Tuning a nanobody against an HNH domain protein

The target was an HNH domain-containing protein, and the sequence used may cover just one domain of it. The binding site was a helical surface, with a tyrosine set between acidic and basic side chains, bordered by loops.

Target sequence: MDQEGLLFPKSGTKKKRKKHMKSILSGDQPGICYLCGSRQRIEDHHIFFGTGSRTKSEEYGMKAHLCADCHREGPEAVHRYREADLYLKRTAQRQFEKNHTRQQFREIFGKSYLE

Starting nanobody: QVQLQESGGGLVQPGSSLRLSCAASGFHFAVYDMHWVRQAPGKGPEWVSIILPQGENPNYATSVKGRFSISRDNPSKTLYLQMNSLRPEDSAVYYCARDKLVGREPQESLDSLAYRGQGTQVTVSS

A model of the two together, with the target as the first chain:
Amino acid sequence: MDQEGLLFPKSGTKKKRKKHMKSILSGDQPGICYLCGSRQRIEDHHIFFGTGSRTKSEEYGMKAHLCADCHREGPEAVHRYREADLYLKRTAQRQFEKNHTRQQFREIFGKSYLE
Amino acid sequence: QVQLQESGGGLVQPGSSLRLSCAASGFHFAVYDMHWVRQAPGKGPEWVSIILPQGENPNYATSVKGRFSISRDNPSKTLYLQMNSLRPEDSAVYYCARDKLVGREPQESLDSLAYRGQGTQVTVSS
Repeated sequence: MDQEGLLFPKSGTKKKRKKHMKSILSGDQPGICYLCGSRQRIEDHHIFFGTGSRTKSEEYGMKAHLCADCHREGPEAVHRYREADLYLKRTAQRQFEKNHTRQQFREIFGKSYLE
Repeated sequence: QVQLQESGGGLVQPGSSLRLSCAASGFHFAVYDMHWVRQAPGKGPEWVSIILPQGENPNYATSVKGRFSISRDNPSKTLYLQMNSLRPEDSAVYYCARDKLVGREPQESLDSLAYRGQGTQVTVSS
């Protein structure tokens, strides 16, 4: 016999707490842009797009939090400027290679950004 | 284009402190390793210090370790060098310098550098 007065059915019925794994990037934090430190308009950025292994990419935390300017809109945004994109890819690869080989990286993500 | 402007140098007595600043523009400051280099009159350039993009792993030439401290503020695109316990041998023009590449293993050497500013003079004399 459940008390309806006790029932706080809110959106929260765990609908998705899939808070996945942490970013592979040391220092990446929810709500703070990894590149510039802004706390405004934070978006999820997937570091390796178009790879064949989405499951592996998510398993290894290949993501970063970026403000909209650093992600898409600004002149130095990772979607518009190669150096920021390469920085994130290379930094993620170096972290991955602390516990894996470069060949494993190539097999999962398609190529090496360090050679 | 890439611009780096150093400031904060001066003439001081031995044992004094100075804080150098470097204002950066024309590139994405937050993704590059940044360095300090110095050059005394009649000598070749000497690498002094490095700091990585997120402020991590600062390191120093042995001649300044323990006395100098590098830091950066990415929102304001500014690099700093706090110099304590200054000695006459520290007299030099100090240059802020940007690394050639992004995301590679950090290199604590002159060979990794692509750009530097005009420098700021530090003179330590009694």

All structures and binding effects here were computed, and experiments would be needed to confirm them. Residues are numbered sequentially along each chain, not by an antibody scheme.

At the start, the nanobody's V31 (CDR1), P53 (CDR2) and V102 (CDR3) gathered around target Y87. Each trial applied mutations to the current lead, the best nanobody up to that point.

Trial 1 combined V102P, R104L, E105P and L113V in CDR3. V102 lay against target E83, L86 and Y87, R104 sat near the similarly charged R90, E105 formed a salt bridge with R94, and L113 had no lasting contact. Computed binding was essentially unchanged, so the starting design stayed. L104 and P105 rested on target R90 and R94, perhaps trading a lost attraction for a relieved repulsion.

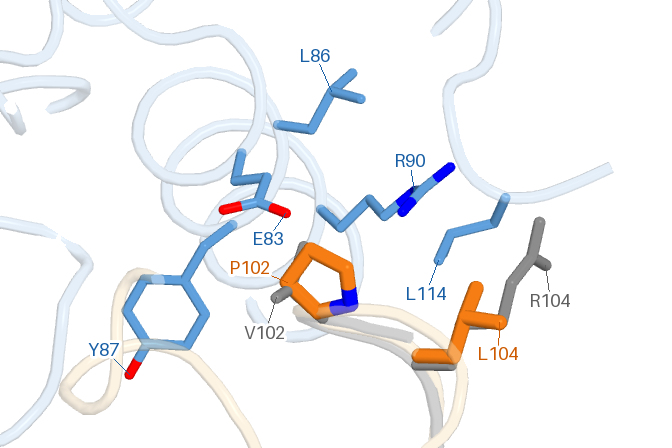
V102P and R104L near target Y87 and R90, with old side chains gray, new ones orange and target residues blue. Dashes in these pictures mark polar contacts in a single prediction; a bond that most other predictions lack is treated as absent in the text.

Trial 2 made V31W, enlarging a valine that leaned on target Y87. The variant underperformed in silico. It could not be placed reliably, though tryptophan may simply have been too bulky there.

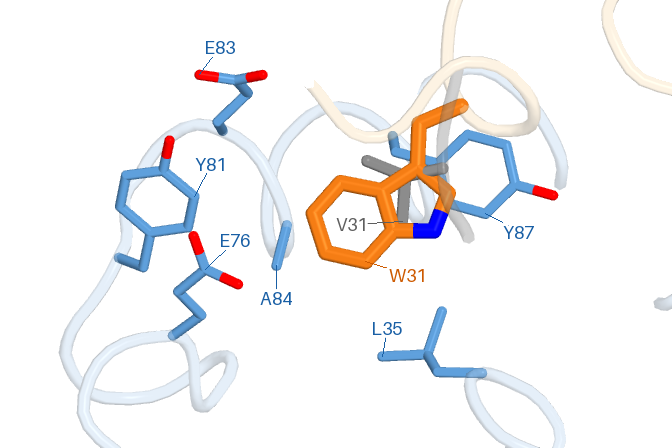
V31W beside target E83, A84 and Y87.

Trial 3 introduced A30I, P53M, G103Y and P106W. P53 sat against target Y87, while A30 grazed L35, and G103 and P106 skimmed the area around R94. Computed binding fell sharply. No dependable pose emerged, so crowding by the larger side chains was only a guess.

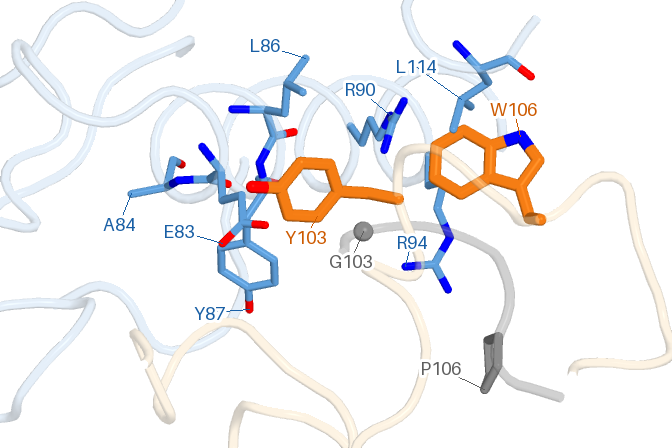
G103Y and P106W overlaid on the earlier pose, near target Y87, R90 and R94.

Trial 4 tested F27V, Y32N, G103T and R104K. Y32 hydrogen-bonded to target E83, R104 neighbored R90, and F27 and G103 made glancing contacts. The predicted effect was negative. The binding geometry was uncertain, but asparagine may have been too short to reach E83.

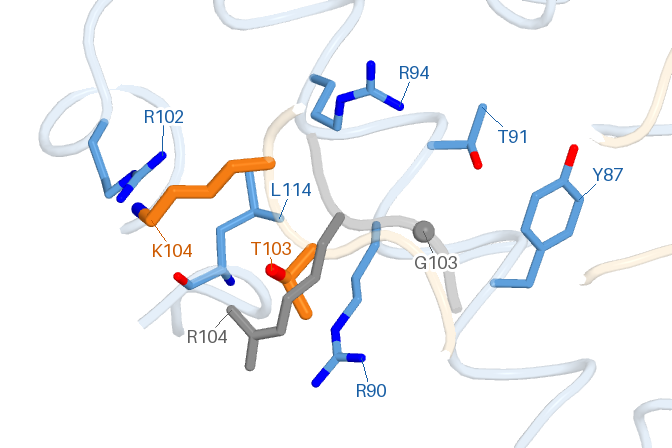
G103T and R104K superimposed on the earlier pose, near target R90, T91 and R94.

Trial 5 brought F27N, H28Y, P53Y and Q54A. H28 and, faintly, F27 touched target E76, while P53 and Q54 met Y87 and Y34. The set was predicted to destabilize the complex greatly. Without a trustworthy pose, the loss could not be traced to any one contact.

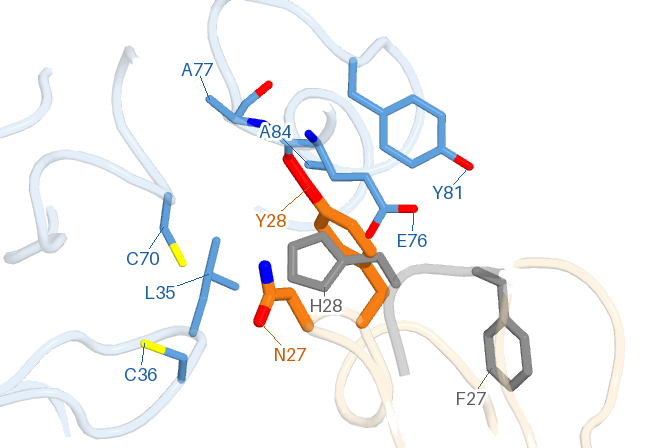
H28Y and F27N near target L35, E76 and A84.

Trial 6 made Q54R in CDR2, where glutamine rested on target Y34. Computed binding went up substantially, and this became the current lead. Arginine kept that packing and added a hydrogen bond to the Y34 backbone, while nanobody V31 gained contact with target E83. A long side chain tipped with hydrogen-bond donors probably suited this target loop.

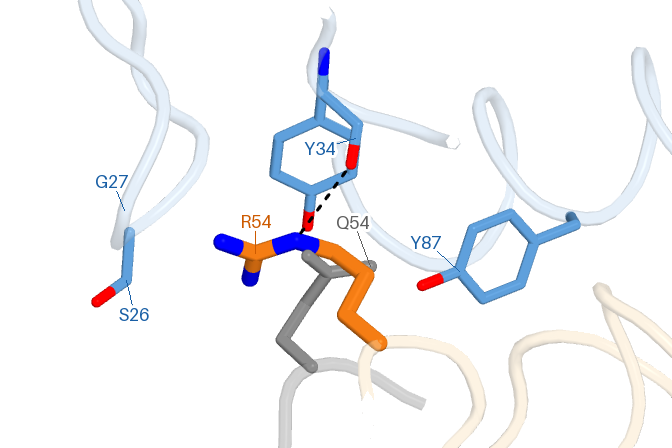
Q54R with target S26, G27, Y34 and Y87.

Trial 7 combined H28K, V31K, V102L and G103E. In the current lead, H28 hydrogen-bonded to target E76, V31 and V102 flanked Y87, and G103 made a backbone hydrogen bond to R94. The variant badly underperformed in silico. Its placement was unresolved, though new charges in a close-fitting interface may have been costly.

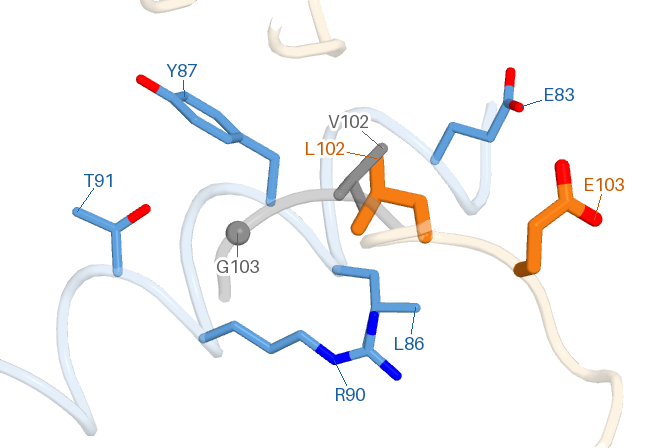
V102L and G103E laid onto the earlier pose, near target L86, Y87 and R90.

Trial 8 tried V31A, P53L, L101F and P106G. V31 and P53 both pressed on target Y87, while L101 and P106 only brushed R90 and R94. The predicted effect was strongly negative. No reliable pose remained, possibly because two partners of Y87 changed shape at once.

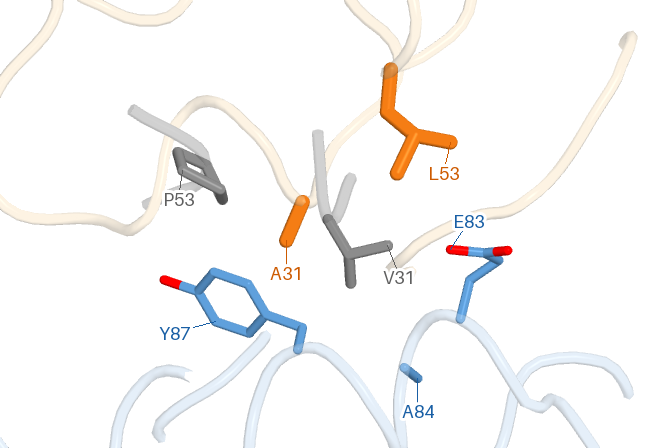
V31A and P53L around target E83, A84 and Y87.

Trial 9 introduced L101D, E108A, S112A and L113V in CDR3. Only L101 touched the target, lightly, at R90. The variant outperformed the current lead in silico, and all four mutations were carried forward. D101 formed a salt bridge with target R90, and nanobody R104 gained one with E115, though it also sat near R90. Pairing an acid with R90 was a plausible cause, but L101D was never tested alone.

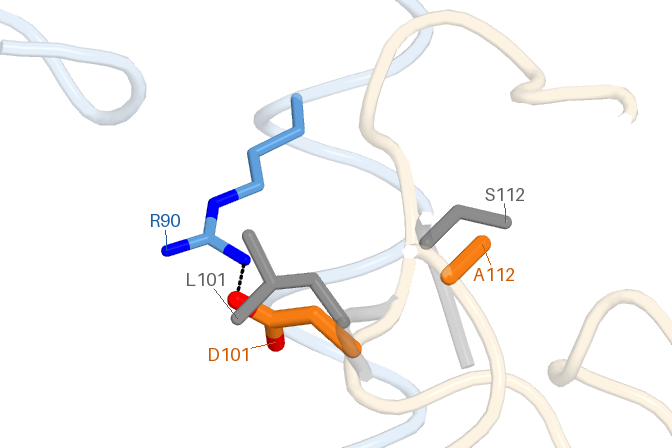
L101D and S112A shown with target R90.

Trial 10 made H28R, Y32E, R54T and P106I. H28 and Y32 hydrogen-bonded to target E76 and E83, R54 now bonded to the backbones of both G27 and Y34, and P106 grazed R94. Computed binding dropped steeply. The pose was undetermined, but three hydrogen-bonding residues had been replaced, and E32 might have repelled target E83.

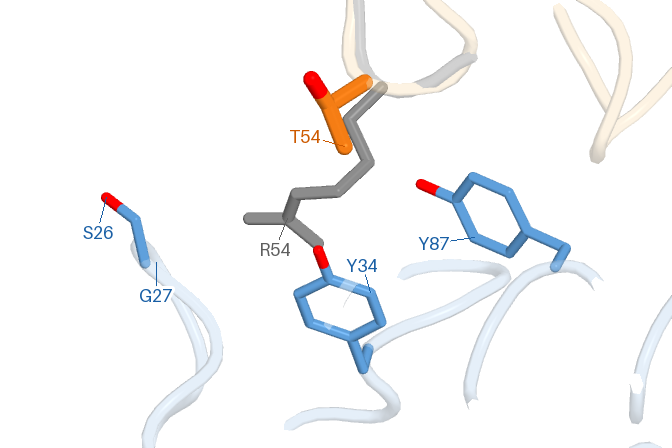
R54T overlaid on the earlier pose, near target G27 and Y34.

Trial 11 tested R54M alone, replacing the arginine that held the backbone of target G27 and Y34. The mutation was predicted to destabilize the complex. Methionine lay against Y34 and L35 without those hydrogen bonds, suggesting that hydrophobic contact could not stand in for them.

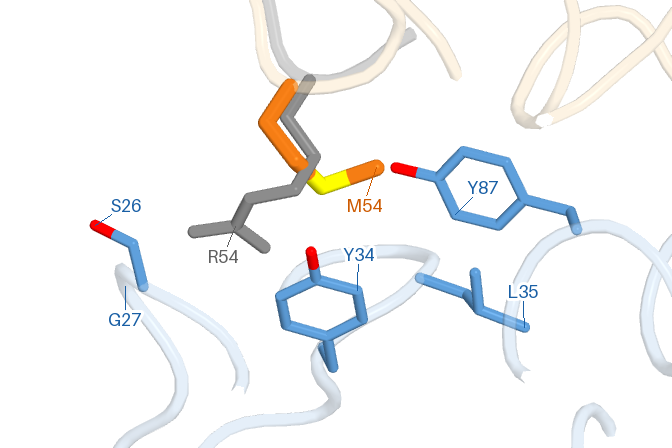
R54M beside target G27, Y34 and L35.

Trial 12 combined R54T, R104T, Q107E and A112N. R54 engaged target G27 and Y34, R104 paired with E115, and the other two had no consistent partner. The predicted effect was large and negative. No credible pose was found, although threonine was probably too short to do the job of R54.

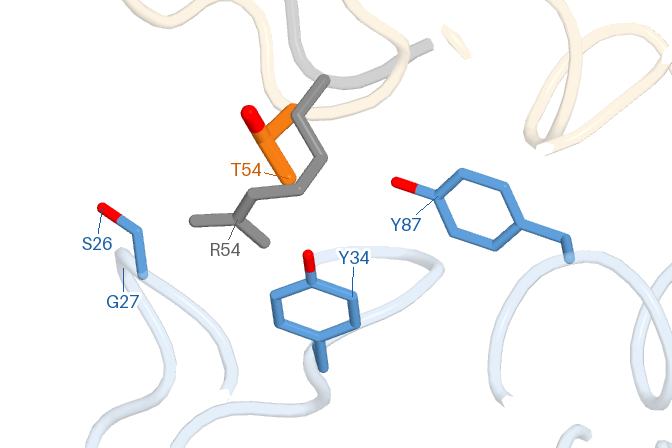
R54T with target S26, G27 and Y34.

Trial 13 brought A30G, P53N, V102I and R104G. A30 brushed target L35, P53 and V102 bracketed Y87, and R104 bridged to E115. Computed binding went far down. N53 gained a hydrogen bond to Y87, but the E115 bridge and the backbone bond from position 102 to R90 disappeared. Nanobody H28 also lost its bonds to E76 and E83, while framework residues met target C36, suggesting that the whole binder had shifted.

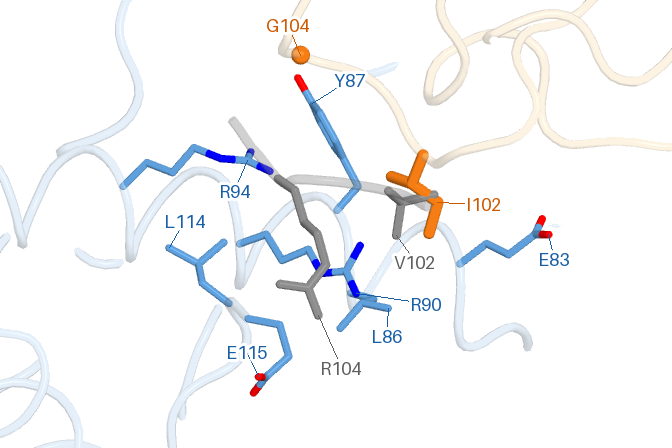
V102I and R104G near target Y87, R90 and E115.

Trial 14 made R54Q, restoring the original residue where arginine contacted target G27 and Y34. The reversion underperformed in silico. Glutamine kept the packing and backbone hydrogen bond at Y34 but missed G27, so arginine's extra reach likely mattered.

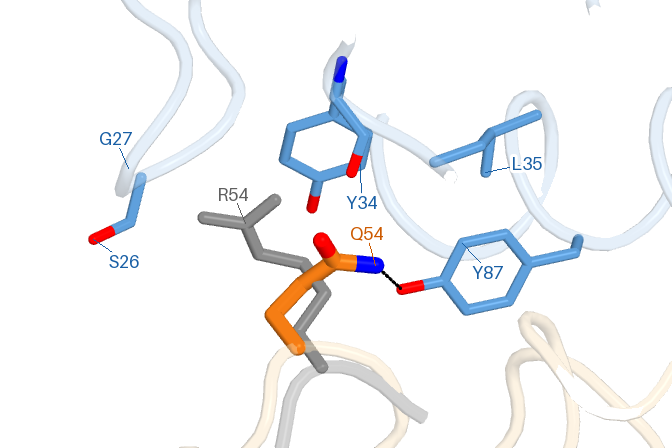
R54Q next to target G27, Y34 and L35.

Trial 15 joined E56D to the earlier V102P, R104L and E105P. E56 had no regular contact, V102 lay on target L86 and Y87, and R104 and E105 paired with E115 and R94. Computed binding went down. P102, L104 and P105 all touched the target, but both salt bridges vanished, as did the one from nanobody D101 to R90. The current lead had more charge pairs to lose, which may explain the difference from trial 1.

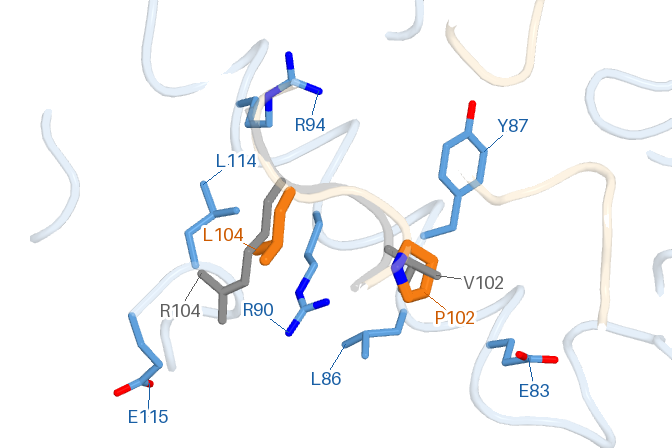
V102P and R104L among target Y87, R90, R94 and E115.

Trial 16 tested N57I, P58A, R104L and Q107R. Only R104 had steady target neighbors, E115 and R90. The predicted effect was neutral, and the current lead stayed. L104 settled against R90, so new packing and reduced repulsion may have offset the missing salt bridge.

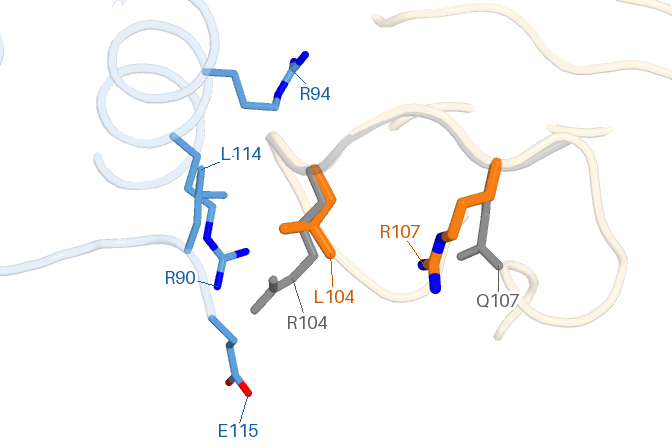
R104L and Q107R near target R90, R94 and E115.

Trial 17 made P53W, replacing the proline that rested on target Y87. It was predicted to destabilize the complex severely. The variant had no well-defined pose, plausibly because tryptophan crowded Y87 or the loop needed proline's rigidity.

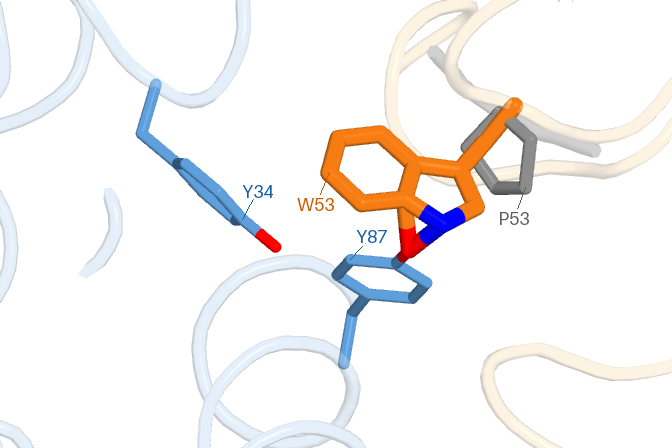
P53W with target Y34 and Y87.

The best design came from trial 9 and carried Q54R, L101D, E108A, S112A and L113V. It far outperformed the starting nanobody in silico, although its interface was predicted with only moderate confidence.

Final nanobody: QVQLQESGGGLVQPGSSLRLSCAASGFHFAVYDMHWVRQAPGKGPEWVSIILPRGENPNYATSVKGRFSISRDNPSKTLYLQMNSLRPEDSAVYYCARDKDVGREPQASLDAVAYRGQGTQVTVSS

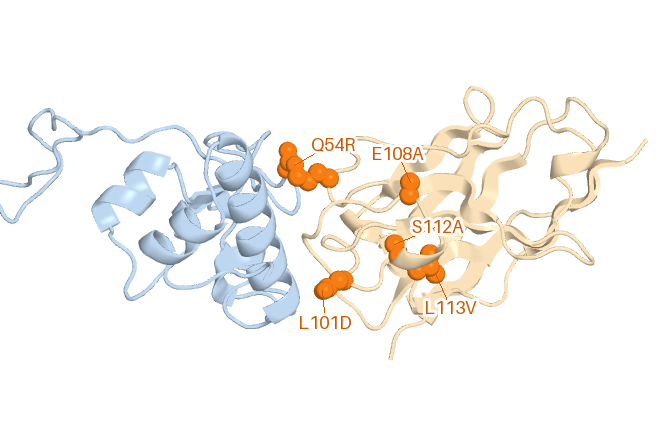
The final complex, with the target pale blue, the nanobody pale orange and side chains that differ from the start as orange spheres.

For this target, the predictions favored compact nonpolar side chains around Y87, supplied by the nanobody's V31, P53 and V102, with polar contacts on either side. The clearest preference was for a long hydrogen-bond donor at binder position 54, where arginine reached the backbone of target G27 and Y34 and outperformed both glutamine and methionine in silico.

The target's acidic E76 and E83 were met by hydrogen bonds from binder H28 and Y32 and a salt bridge from framework K77. Its basic R90 and R94 were matched by the binder acids D101 and E105, plus backbone bonds from V102 and G103. Position 104 appeared to accept either arginine or leucine. The predictions argued against tryptophan at 31 or 53 and against giving up arginine at 54. Less certainly, since those mutations came in groups, they also disfavored replacing H28, Y32 or G103, or removing several CDR3 salt bridges together.